Biochemist: How does the starting design, a 94-residue minibinder, sit on this MarR-type helix-turn-helix protein from Rhodococcus?

The target is: MSRVNSAQLPFSLLSCAHVLADGIQSGMSTRGFDDLRPAHGFLFARVSGAGCTTSEIAAHLGVTKQAASQMTDQLVESSYLERVENPRDKRSTLIMLTPKGIRATRAAEECALAVYRQWESAVGAEQLMQMGETLATLAVPGRLRPLW

The binder starts as: FFFFFFFFKELLKAAIKILKKYAKGEKKSENDHIAKYILKRLEKLIKEFEENKDEDLVEDYFEVMFHYAKYLGPEVYKKVKKLLRKLERPAYER

Structural biologist: The structures and outcomes here are all computational predictions, plausible but not measured. The binder's second helix lies along the target's strands, around E82, V84 and M96. Its third helix runs from the target's S48–A50 loop to the helix carrying P99, I102, R103 and R106.

Biochemist: What does V64S do to the binder? That valine rests against the target's P99.

Structural biologist: The modelled interaction gets weaker, and the mutant has no reliable placement. Serine is smaller and polar, so it probably covers the proline ring less well.

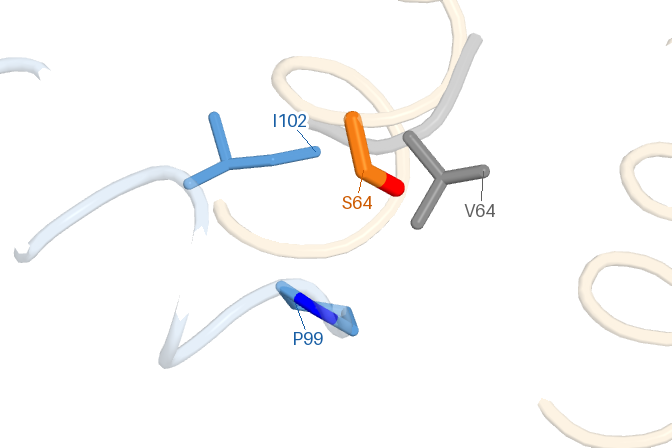
V64S beside the target's P99 and I102, with the old side chain gray, the new one orange and target residues blue. These views use one predicted model apiece and draw its polar contacts as dashes; the text counts only contacts that most of the models share.

Biochemist: How about D60F with H67Y? D60 touches the target's P99 and forms a salt bridge with R103. H67 hydrogen-bonds to the target's S48 backbone and contacts L97 and I102.

Structural biologist: The calculation disfavors the pair and leaves the binding mode uncertain. Phenylalanine cannot form that salt bridge, and tyrosine may crowd the histidine's site. Either could be responsible.

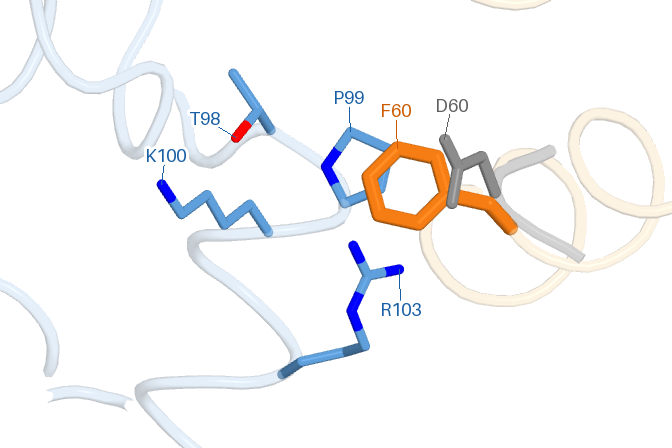
D60F, overlaid on the earlier design's pose, near the target's T98, P99, K100 and R103.

Biochemist: And F2H, in the first helix, where F2 makes no lasting target contact?

Structural biologist: The prediction is essentially unchanged. Histidine finds no regular partner either, so we keep the starting design.

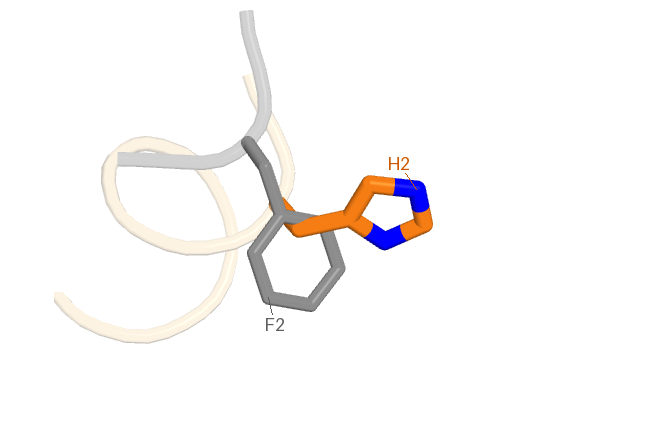
F2H, with no target residue close enough to draw.

Biochemist: What about D32A with V64A? D32 has no steady partner on the target, while V64 has P99.

Structural biologist: That is a predicted loss, without a dependable pose. Shrinking residue 64 may again leave P99 poorly covered, though D32A could contribute.

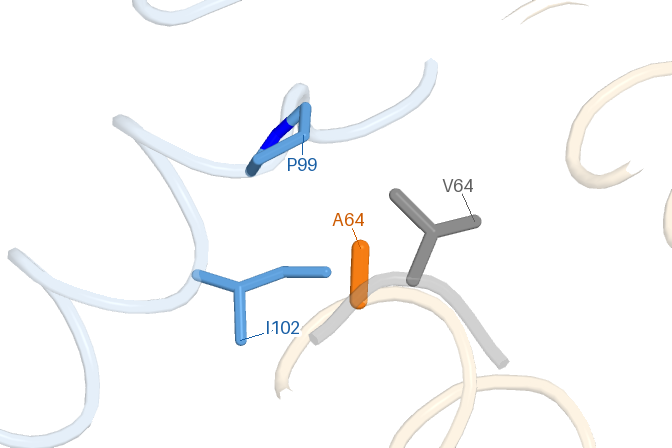
V64A next to the target's P99 and I102.

Biochemist: Take Y37F with P74K. Y37 lies against the target's E82, V84 and M96, and hydrogen-bonds to E82 and the L97 backbone. P74 has no persistent contact.

Structural biologist: This mutant is predicted to bind more tightly and becomes the current lead. F37 keeps the packing without either hydrogen bond, suggesting that the ring matters more than the hydroxyl. The binder's E63 gains a salt bridge to the target's R103, while Y71 loses its hydrogen bond to S48. K74 has no steady contact, but I can't divide the credit between the changes.

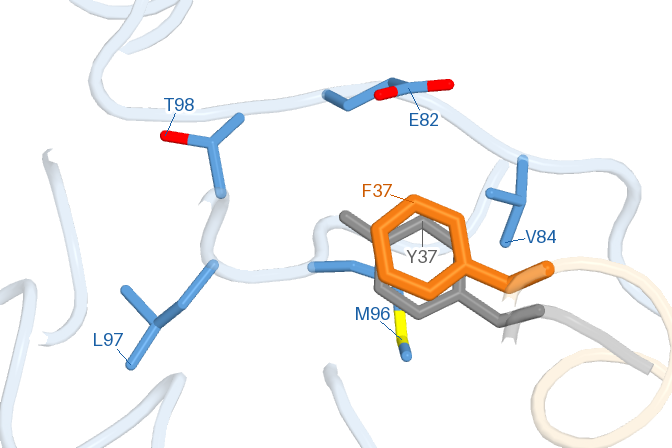
Y37F among the target's E82, V84, M96, L97 and T98.

Biochemist: From there, H33Y with A91R? H33 hydrogen-bonds to the target's A50 backbone and touches V84, P87 and L94. A91 is in a loop with no regular target contact.

Structural biologist: The modelled interaction weakens relative to the current lead, and no convincing pose emerges. Disturbing residue 33's contacts is one possible cause, but the changes aren't separated here.

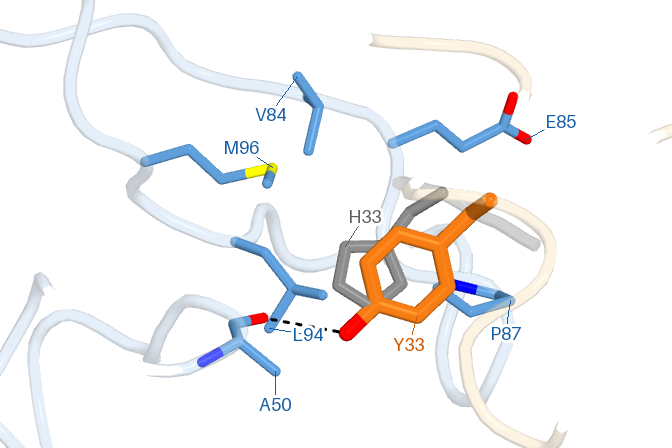
H33Y near the target's A50, V84, P87, L94 and M96.

Biochemist: What happens with F37M, H67L and Y71F together? F37 covers the target's E82, V84 and M96. H67 hydrogen-bonds to S48 and touches I102, and Y71 lies on G49 and A50.

Structural biologist: There is a large predicted loss, and the placement becomes unreliable. Methionine lacks the flat ring, leucine cannot make histidine's hydrogen bonds, and phenylalanine drops a hydroxyl. Any of these might matter.

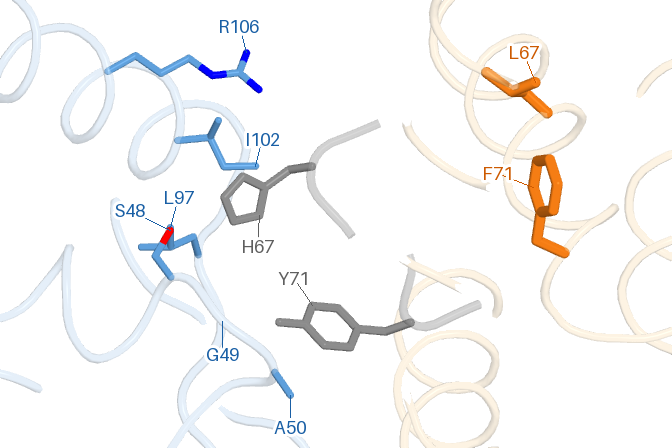
H67L and Y71F, overlaid on the earlier design's pose, near the target's S48, G49, A50 and I102.

Biochemist: Suppose H33Y, at that A50 contact, comes with L42A, where the leucine has no steady target partner.

Structural biologist: The calculation strongly disfavors it and settles on no clear pose. Trimming L42 might loosen the binder's own packing, but H33Y could equally be the cause.

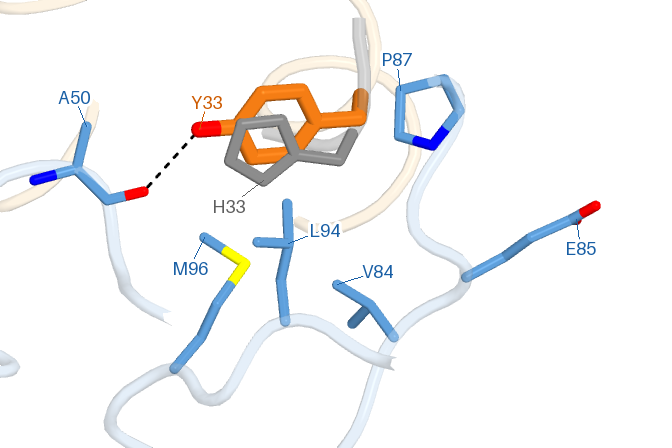
H33Y with the target's A50, V84, P87 and L94 around it.

Biochemist: And H33Y with E59K and E63G? E59 has no stable contact. E63 touches the target's I102 and forms salt bridges with R103 and R106.

Structural biologist: It is predicted to bind much more weakly, with no trustworthy pose. Two acids are removed and a lysine added near target arginines, but that needn't be the explanation, since residue 33 changes too.

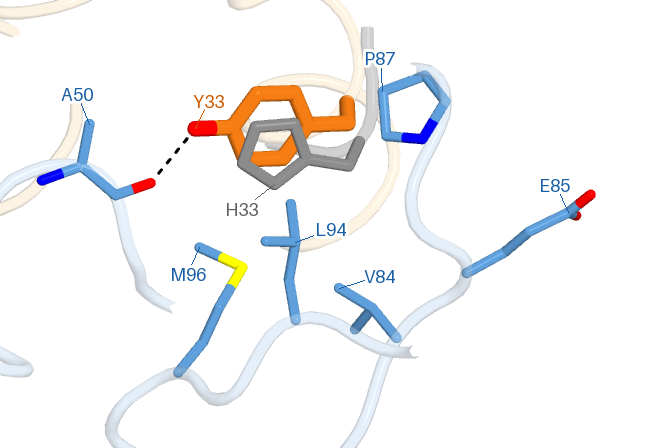
H33Y facing the target's A50, P87, L94 and M96.

Biochemist: Then what does H33Y do alone, replacing the histidine that meets A50, V84, P87 and L94?

Structural biologist: The modelled interaction gets much weaker, and the pose is again uncertain. In this background H33Y is enough for a predicted loss, so the mutants containing it say little about their other changes. The contacts don't reveal why.

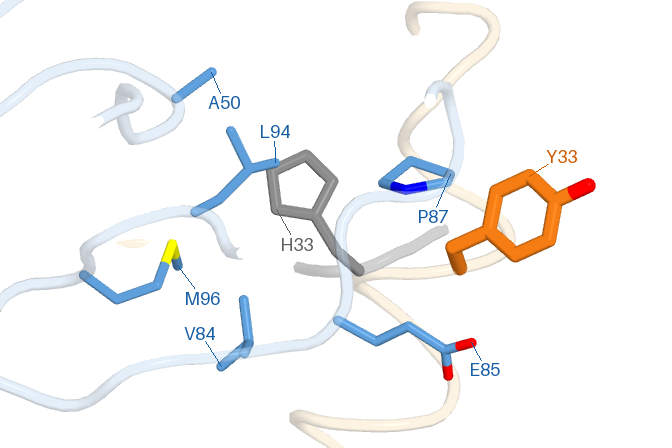
H33Y, overlaid on the earlier design's pose, beside the target's A50, V84, P87 and L94.

Biochemist: Consider R41H, Y61F and E63G. R41 forms a salt bridge with the target's E82 and touches P99. Y61 has no steady contact, and E63 pairs with R103 and R106.

Structural biologist: The calculation favors this mutant, making it the current lead. H41 hydrogen-bonds to E82 and still touches P99. F61 has no regular partner, and G63 only grazes I102 and R106. Elsewhere, the binder's H33 trades the target's V84 for M96, F37 gains L97, and K40 pairs with E82. Perhaps the shorter side chains let the helices settle differently, though no single change can be credited.

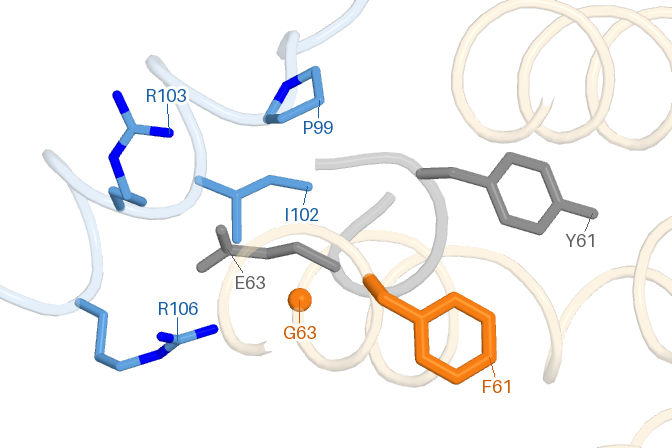
E63G and Y61F, with the target's P99, I102, R103 and R106.

Biochemist: What of E30V with K40D? E30 brushes the target's P87 and R88, and K40 has that salt bridge to E82.

Structural biologist: The result is a predicted loss. V30 just skims R88, and D40 has no lasting contact. Putting an acid near E82 in place of its positive partner is the likely cost, although E30V may add to it.

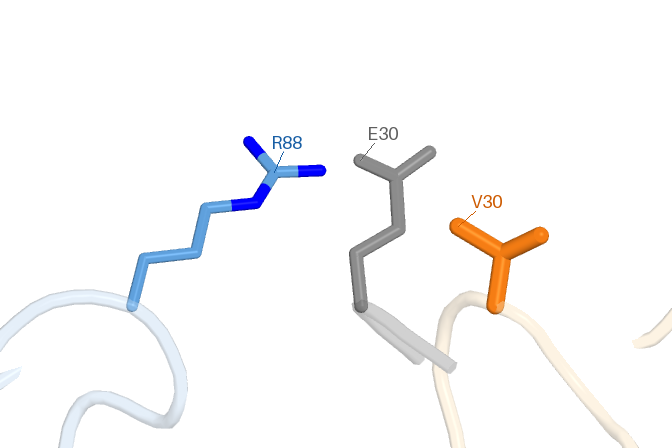
E30V beside the target's R88.

Biochemist: How do H33M and V64P fare? H33 now hydrogen-bonds to the target's A50 backbone and touches P87, L94 and M96. V64 still rests on P99.

Structural biologist: Far weaker binding is predicted, with no well-defined pose. Proline may distort the third helix, and methionine cannot donate the side-chain hydrogen bond to A50.

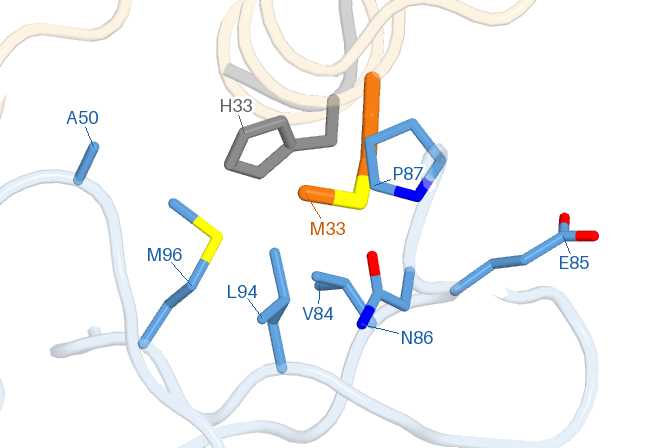
H33M, overlaid on the earlier design's pose, near the target's A50, P87, L94 and M96.

Biochemist: And H33Y alone in the current lead, with the histidine making those same contacts?

Structural biologist: Here the modelled interaction gets stronger, and this becomes the current lead. Y33 keeps the A50 hydrogen bond and the packing against P87, L94 and M96. The binder's D56 gains a salt bridge to the target's R103, while V64 loses contact with P99. The same change was strongly disfavored before R41H, Y61F and E63G, so together they may seat the binder in a way that accommodates tyrosine.

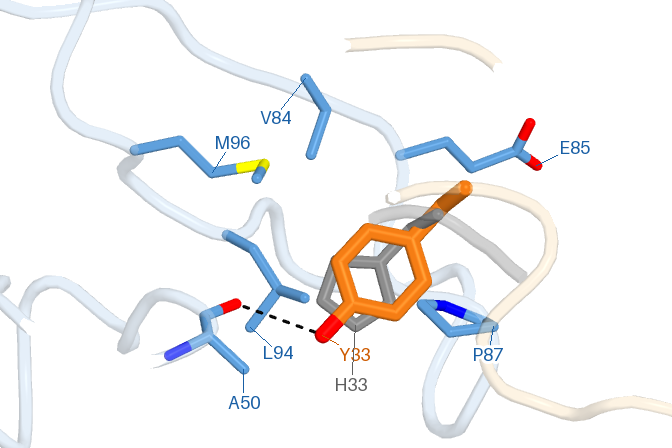
H33Y amid the target's A50, P87, L94 and M96.

Biochemist: What about A23L, where the first-helix alanine has no steady target contact?

Structural biologist: That gives a predicted gain and is carried forward. L23 has no steady target contact either, so the interface doesn't explain it. Leucine might improve packing within the binder.

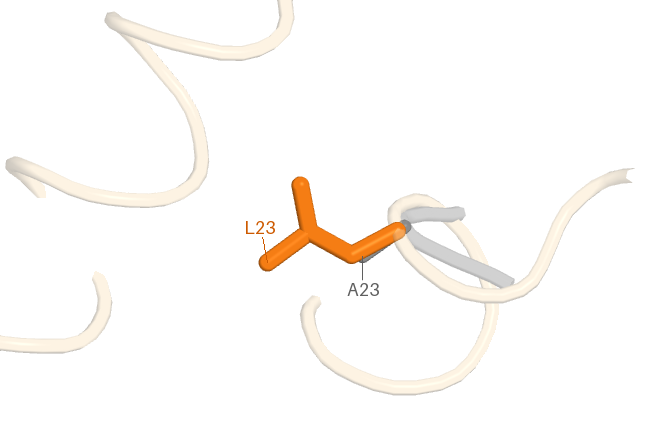
A23L, with no target residue near enough to show.

Biochemist: Which design comes out best overall?

Structural biologist: That one, carrying A23L, H33Y, Y37F, R41H, Y61F, E63G and P74K. It is favored far above the start, with a confidently modelled interface.

Its sequence is: FFFFFFFFKELLKAAIKILKKYLKGEKKSENDYIAKFILKHLEKLIKEFEENKDEDLVEDFFGVMFHYAKYLGKEVYKKVKKLLRKLERPAYER

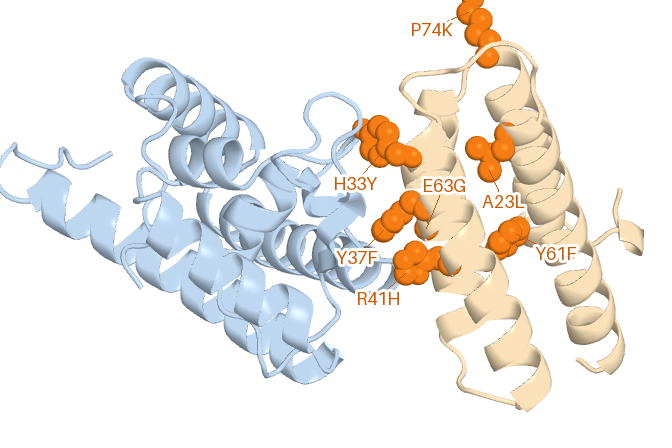
The whole final complex, with the target pale blue, the binder pale orange and side chains that differ from the start as orange spheres.

Biochemist: So what does this target want from a binder?

Structural biologist: The predictions favor aromatic rings over its strands: F37 against the target's V84, M96 and L97, and a ring at 33 that also hydrogen-bonds to the A50 backbone. Whether histidine or tyrosine suits 33 depends on the rest of the binder. The binder's H67, Y68 and Y71 extend this surface across the target's S48–A50 loop, M96 and I102, with backbone hydrogen bonds from H67 and Y68.

Complementary polar groups surround that patch. The binder's K40 and H41 meet the target's E82, D56 and D60 pair with R103, and E30 pairs with R88. Not every salt bridge is needed, since those of E63 were lost in a favored mutant.

The calculations argue against serine at 64. With less certainty, because the changes came in groups, they also discourage alanine or proline there, an acid at 40, and replacing D60 or H67.